The target is a bifunctional adenosylcobinamide kinase/adenosylcobinamide-phosphate guanylyltransferase from an unclassified Lysinibacillus, possibly just one domain of it.

Target sequence: MHVFIGGAYNGKTAYVTQLLEEQEVAVMNGVIPEVAPACDALIIKNLEHWLIKQNLEEDEVIVKNILTNLKILEEGCQLYIIVTDMGRGVVPMEKQTRLLRDTCGRLYQALFAEAKQVDRIWYGIAERIK

Starting minibinder, 77 residues: GEEEKERKLEEIKKASRLMEALLAEFYEENGLEDDDDDDLDEESLKEILKEYATDEEYDFLIARFEKLRQLVKDYRQ

A model of the two together, with the target as the first chain:
């Protein structure tokens, strides 16, 4: 699993798709599929937007279930995760409840722990942070 | 050398953080939300700016994007 993080409009998706341009790639936007699609690589982008749509009362369970699902998907394809830095994205601050921020923080920590590589993207330029 | 690339990257980071803050403020002030905010698609952003930004805001934000583009171009050389 390879994770990419950065602020809004920093070119994260373009960077990853160019990296994978010679492979069969499936892209999921704000959606976690139950089964791996028929592809060489799966990009899951805007994963934090999926969280905004969920009931966050049990944030530890939600994060654990996400990681479990991602590990299953990784058995079927190469997995690439793209997340936006919540403090710098286009999600309004008034919609960023304490619970959402805490849940995203737990998710990012869990993703960073599981990923073999983590890059931060700065307007198309990758900085390896793991 | 590697030291020069690190200085150029720091300039890119500073400019990127500024752009992120300006866009976040612009979206909040205009009640805007975007579910797919990750692309470097300036055409789509320009359309949003043309609809909601004043001419002065448009020119200022576009200049910031052009600065970022130039910094990245210089970094890659």
């Amino acid at each position: 699993m390879h994770v990419f993080i950065g602020g809004a409009y920093n070119g994260k998706t373009a960077y990853v798709t160019q990296l994978l341009e010679e492979q069969e790639v499936a892209v999921m936007n704000g959606v976690i599929p139950e089964v791996a699609p028929a592809c060489d690589a799966l990009i899951i982008k805007n994963l934090e937007h999926w969280l905004i749509k969920q009931n966050l009362e049990e944030d530890e369970v939600i994060v654990k279930n996400i990681l479990t699902n991602l590990k299953i998907l990784e058995e079927g394809c190469q997995l690439y995760i793209i997340v936006t830095d919540m403090g710098r994205g286009v999600v309004p601050m008034e919609k960023q409840t304490r619970l959402l921020r805490d849940t995203c923080g737990r998710l990012y920590q869990a993703l960073f722990a599981e990923a073999k590589q983590v890059d931060r993207i700065w307007y198309g330029i990758a900085e390896r942070i793991k | 050398g590697e030291e020069e690339k690190e200085r150029k990257l720091e300039e890119i980071k500073k400019a990127s953080r500024l752009m992120e803050a300006l866009l976040a403020e612009f979206y909040e002030e205009n009640g805007l939300e975007d579910d797919d905010d990750d692309d470097l698609d300036e055409e789509s952003l320009k359309e949003i700016l043309k609809e909601y930004a004043t001419d002065e805001e448009y020119d200022f934000l576009i200049a910031r994007f052009e600065k970022l583009r130039q910094l990245v171009k210089d970094y890659r050389q």

The site includes the target's G7–G11 loop, the helical K12–A14, the nearby N29, K45, N46 and H49, and a strand-and-loop stretch from W122 to E127. The binder faces it with helices 1 and 3 and an acidic loop.

Every verdict on binding here is computed from predicted structures, and nothing is measured. Edits are always to the binder, and each mutant is compared with the baseline, the best design so far.

## Mutant 1

What happens with I to F at position 12, K to I at position 13 and L to Y at position 40? Together they are predicted to impair binding severely. In the baseline, binder I12 and K13 lie against target W122, K13 pairs with target E127, and L40 touches target Y9. The mutant cannot be placed reliably, so crowding and the loss of a charge are only possible explanations.

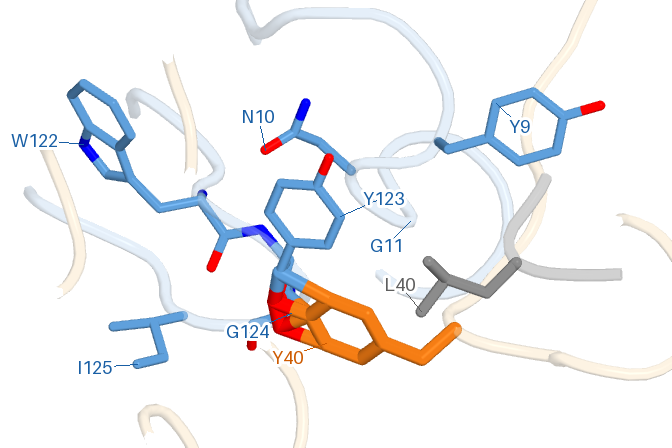
L to Y at position 40 is shown with target Y9, N10 and G11, the old side chain gray, the new one orange and the target blue. Dashes in these pictures mark polar contacts in a single prediction; a bond that most other predictions lack is treated as absent in the text.

## Mutant 2

How do E to D at position 20 and V to T at position 72 fare? The pair is predicted to boost binding and becomes the baseline. In helix 1, the shorter D20 gives up contact with target G7, keeps the hydrogen bond to target N10 and adds one to target Y123. In helix 3, T72 leaves Y123 but still meets target I125. The new bond may explain the gain, though neither edit is tested alone.

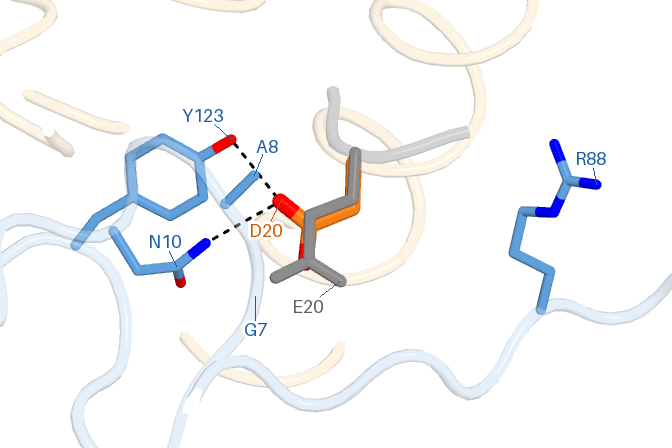
E to D at position 20 is shown with target G7, N10 and Y123.

## Mutant 3

What about K to Q at position 13 with D to E at position 38? The calculation disfavors them. Neutral Q13 replaces the salt bridge to target E127 with a hydrogen bond. In the loop, E38 keeps its salt bridge to target K12 but loses aspartate's hydrogen bonds to the backbone of target G11, K12 and T13. The longer side chain probably fits this turn less well.

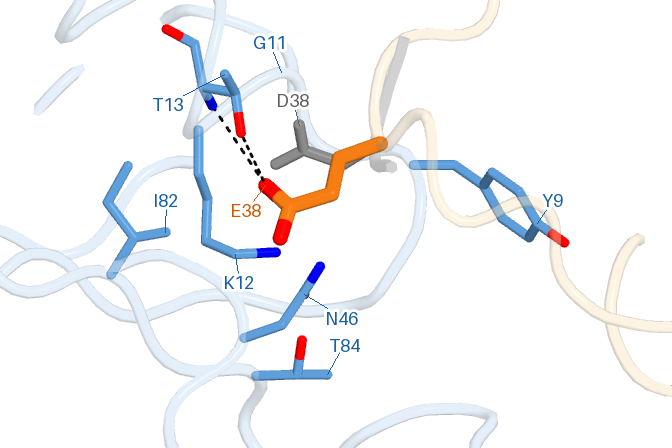
D to E at position 38 is shown with target G11, K12 and T13.

## Mutant 4

What follows from M to F at position 19, D to G at position 20 and E to L at position 28? They are predicted to be tolerated, leaving the baseline unchanged. The binder shifts: position 19 moves from target Y123 to Y9, G20 trades aspartate's hydrogen bonds for a backbone bond to target A8, and L28 finds target M86 and L100. New hydrophobic contacts may offset the polar losses.

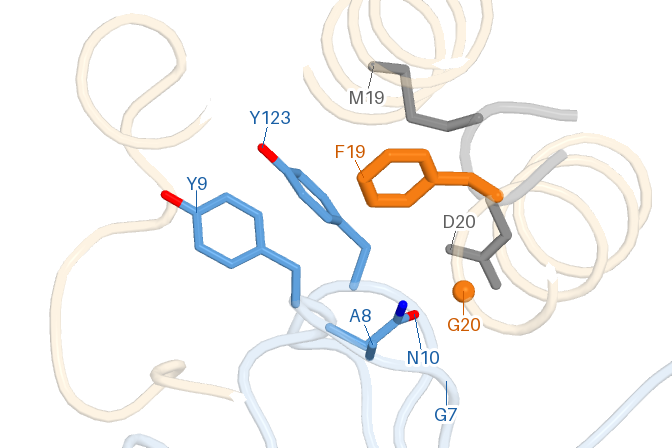
D to G at position 20 and M to F at position 19 are shown with target A8, Y9, N10 and Y123.

## Mutant 5

How does binding respond to S to A at position 16, A to D at position 24 and D to N at position 39? It is predicted to improve, and this mutant becomes the baseline. A16, which suits a helix, rests against target W122 and Y123 as serine did. D24 adds contact and a hydrogen bond with target Y9, where alanine had no lasting partner. Position 39 still only grazes the target. D24 is a plausible contributor, but the edits share the credit.

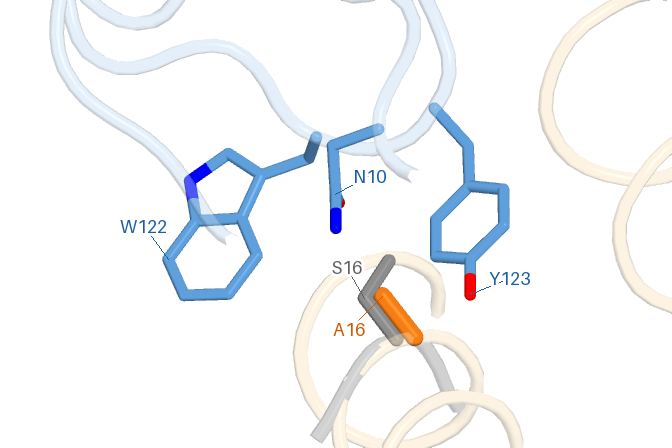
S to A at position 16 is shown with target N10, W122 and Y123.

## Mutant 6

Do S to K at position 44 and K to A at position 73 matter? They are predicted to be tolerated without gain, so the baseline stays. Neither position, in helices 2 and 3 respectively, engages the target consistently before or after, which likely explains the indifference.

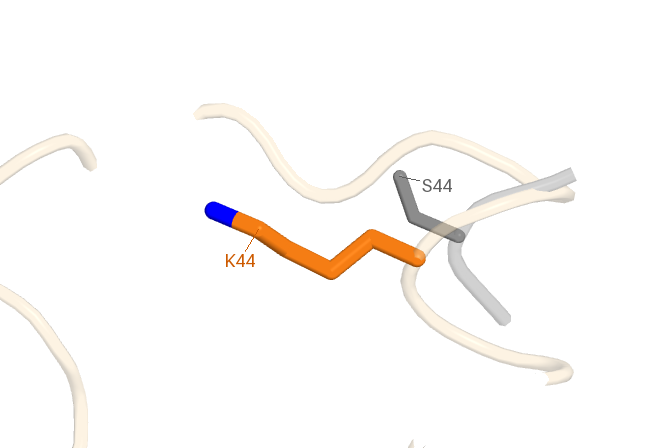
S to K at position 44 is shown with no target residue close enough to draw.

## Mutant 7

What comes of D to L at position 20 and T to I at position 72? They are predicted to be highly damaging, and no trustworthy complex emerges. Leucine cannot make aspartate's hydrogen bonds to target N10 and Y123, while isoleucine adds bulk beside target I125. Since the G20 mutant manages without those bonds, poorly fitting hydrophobic bulk may be part of the problem.

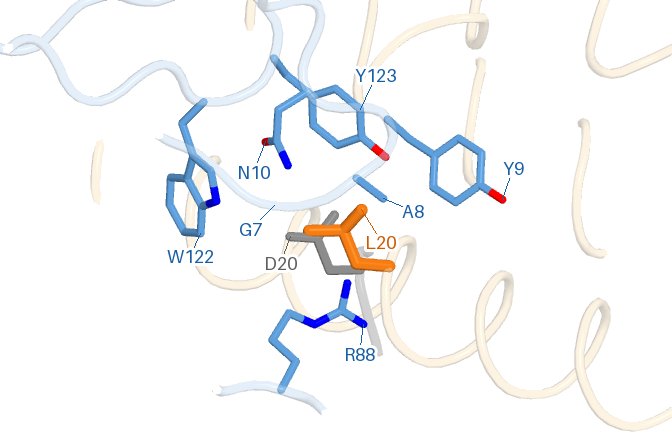
D to L at position 20 is shown with target N10, W122 and Y123.

## Mutant 8

What do L to Y at position 23 and N to Y at position 39 do? They are predicted to diminish binding. Y23 touches target Y9 as leucine did, and Y39 settles against target A14, but binder D24 and Y27 lose their contacts with Y9. A larger ring at position 23 may displace these neighbors.

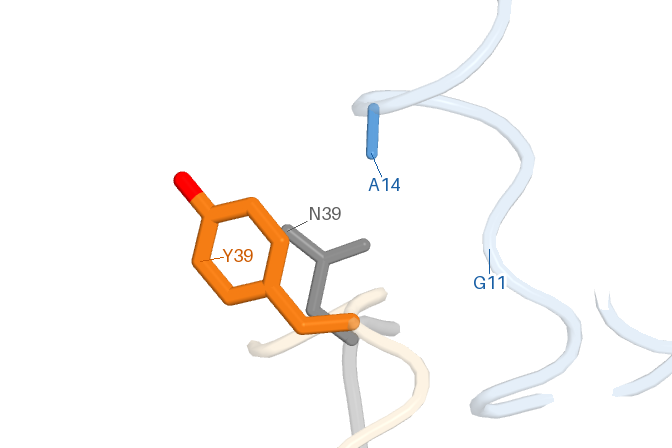
N to Y at position 39 is shown with target G11 and A14.

## Mutant 9

How do K to R at position 13, D to E at position 36 and T to S at position 72 compare? The calculation strongly disfavors them. R13 retains the salt bridge to target E127, and S72 still meets target I125. E36 keeps a backbone hydrogen bond with target N46 but loses the bond to target N29. These modest differences do not fully explain so large a drop.

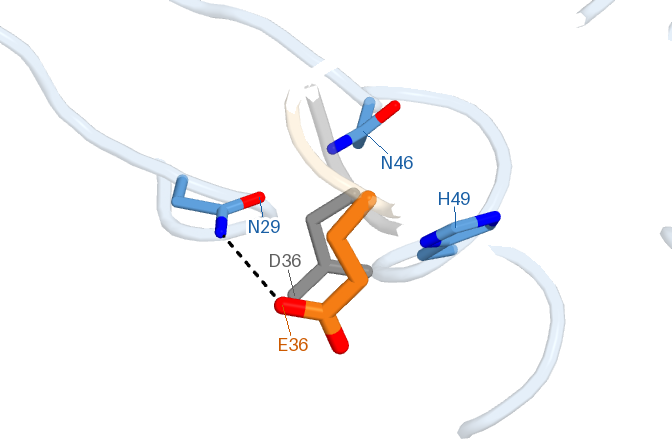
D to E at position 36 is shown with target N29, N46 and H49.

## Mutant 10

What is the effect of L to I at position 23, D to E at position 34 and L to V at position 40? The set is predicted to impair binding. I23 and V40 still touch target Y9, but E34 loses aspartate's hydrogen bond and only brushes the ring. Binder D24 also loses its close fit there. Together these changes appear to loosen the enclosure around Y9.

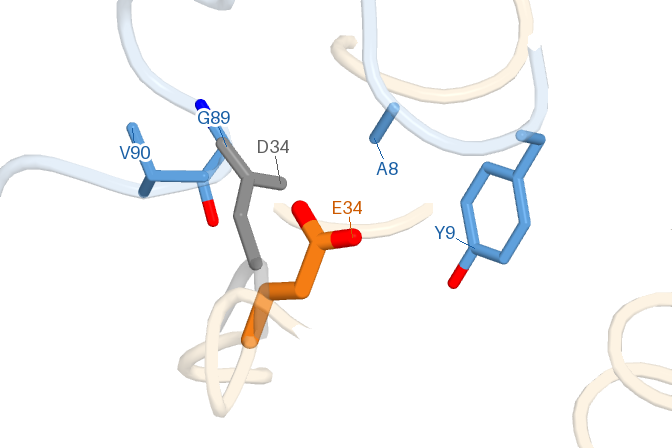
D to E at position 34 is shown with target A8, Y9, G89 and V90, the old binder overlaid on the new pose.

## Mutant 11

What happens with D to R at position 24 and Y to R at position 75? Binding is predicted to diminish sharply, with no dependable placement of the binder. Long, positive side chains replace both a hydrogen-bond partner of target Y9 and a ring lying against target I125. Either could be a poor match.

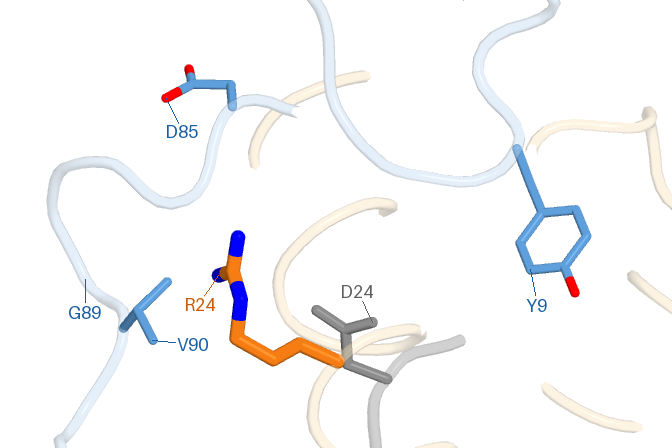
D to R at position 24 is shown with target Y9, D85, G89 and V90.

## Mutant 12

How do A to E at position 16, Y to F at position 75 and R to Y at position 76 fare? They are predicted to be very damaging, and the binder's placement becomes uncertain. Glutamate brings size and charge where alanine nestles against target W122 and Y123. F75 drops a hydroxyl near target I125, and Y76 replaces the arginine that bonds to the backbone of target G124. The cause cannot be isolated.

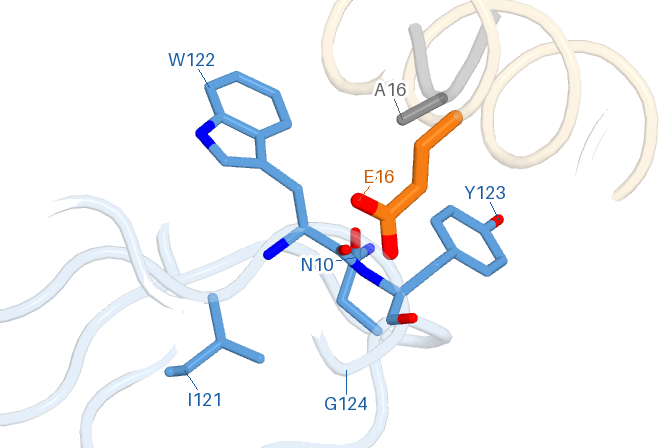
A to E at position 16 is shown with target W122, Y123 and G124, the mutant overlaid on the baseline's pose.

## Mutant 13

What about I to V at position 12 and D to T at position 41? The calculation finds them about neutral, and the baseline stands. V12 rests against target I125, which isoleucine only skims, while loop position 41 stays uninvolved. Binder D36 loses its backbone bond with target N46 at no evident net cost.

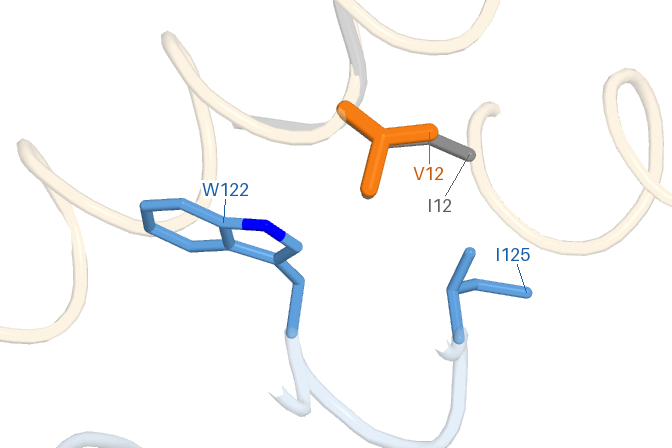
I to V at position 12 is shown with target W122 and I125.

## Mutant 14

What results from R to F at position 17 and R to L at position 76? The pair is predicted to impair binding greatly. F17 loses arginine's contact with target W122. L76 still touches target I125, but its side chain cannot hydrogen-bond to the G124 backbone. Arginine's reach and polar tip may matter at either position.

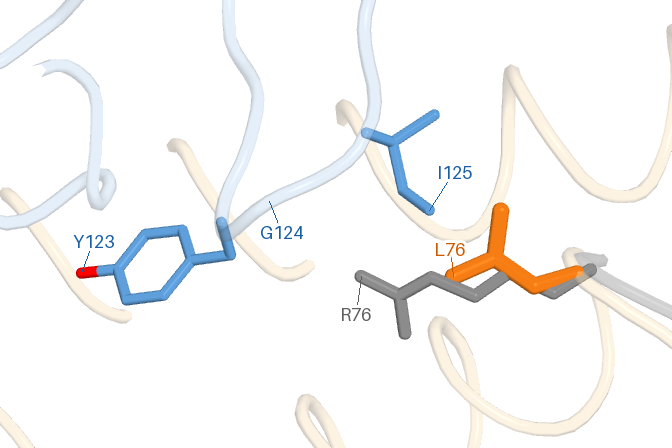
R to L at position 76 is shown with target Y123, G124 and I125.

## Mutant 15

Do E to D at position 33 and D to P at position 34 change things? They are predicted to be tolerated, with no advantage over the baseline. Position 33 still has no regular partner. P34 loses the hydrogen bond to target Y9 but stays against the ring, unlike E34 earlier, suggesting that close contact matters more here than the bond.

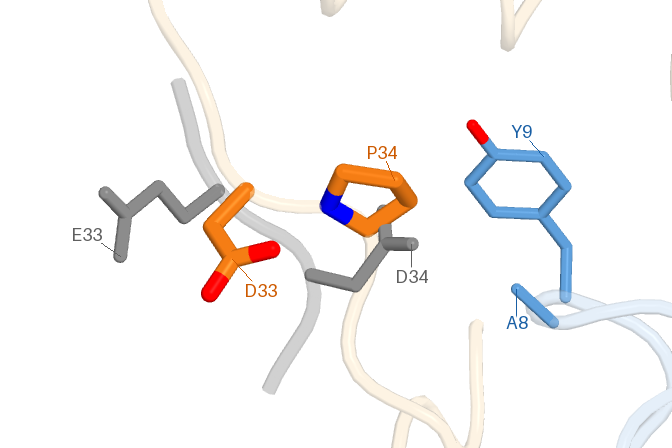
D to P at position 34 and E to D at position 33 are shown with target A8 and Y9.

## Mutant 16

Where do L to F at position 68 and R to W at position 76 lead? The calculation disfavors them heavily and yields no convincing complex. Bulky rings replace the leucine against target Y123 and the arginine that meets target G124 and I125. Crowding or the loss of arginine's hydrogen bond could be responsible.

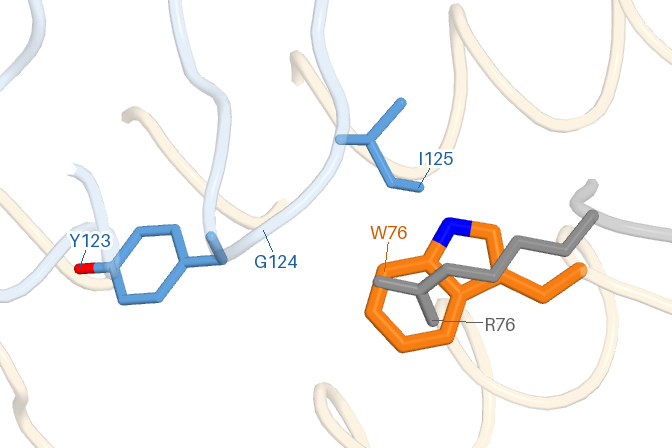
R to W at position 76 is shown with target Y123, G124 and I125.

## The resulting design

Mutant 5 is the best overall, carrying A16, D20, D24, N39 and T72. Its interface is confidently modelled, and it is predicted to bind far better than the starting design.

Final sequence: GEEEKERKLEEIKKAARLMDALLDEFYEENGLEDDDDDNLDEESLKEILKEYATDEEYDFLIARFEKLRQLTKDYRQ

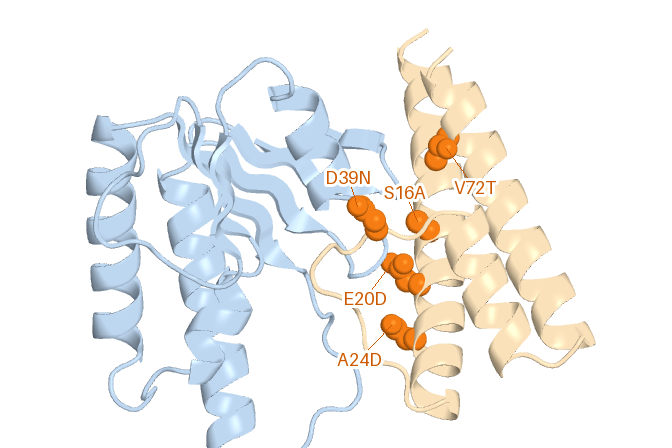
The whole final complex has the target in pale blue, the binder in pale orange and the side chains that differ from the start as orange spheres.

## What this target wants

Around target Y9, the predictions favor a close enclosure of binder L23, Y27 and L40, with D24 accepting a hydrogen bond and aspartate or proline at position 34. In the loop they favor short acids: D36 for target N29, D37 for target K45 and D38 for target G11–T13.

Along target W122–E127, they favor a small residue at binder position 16, D20 bridging target N10 and Y123, K13 pairing with target E127, and R17 against target W122. Helix 3 covers target Y123 with F65 and L68, and target I125 with T72, Y75 and R76, whose polar tip can bond to the G124 backbone. Binder positions 33, 41, 44 and 73 appear permissive.

The predictions argue against lengthening the loop aspartates, adding bulk at positions 16, 23 or 68, putting arginine at 24 or 75, and replacing R76 with a hydrophobic or aromatic residue. Because every mutant combines edits, these preferences for single positions remain inferences.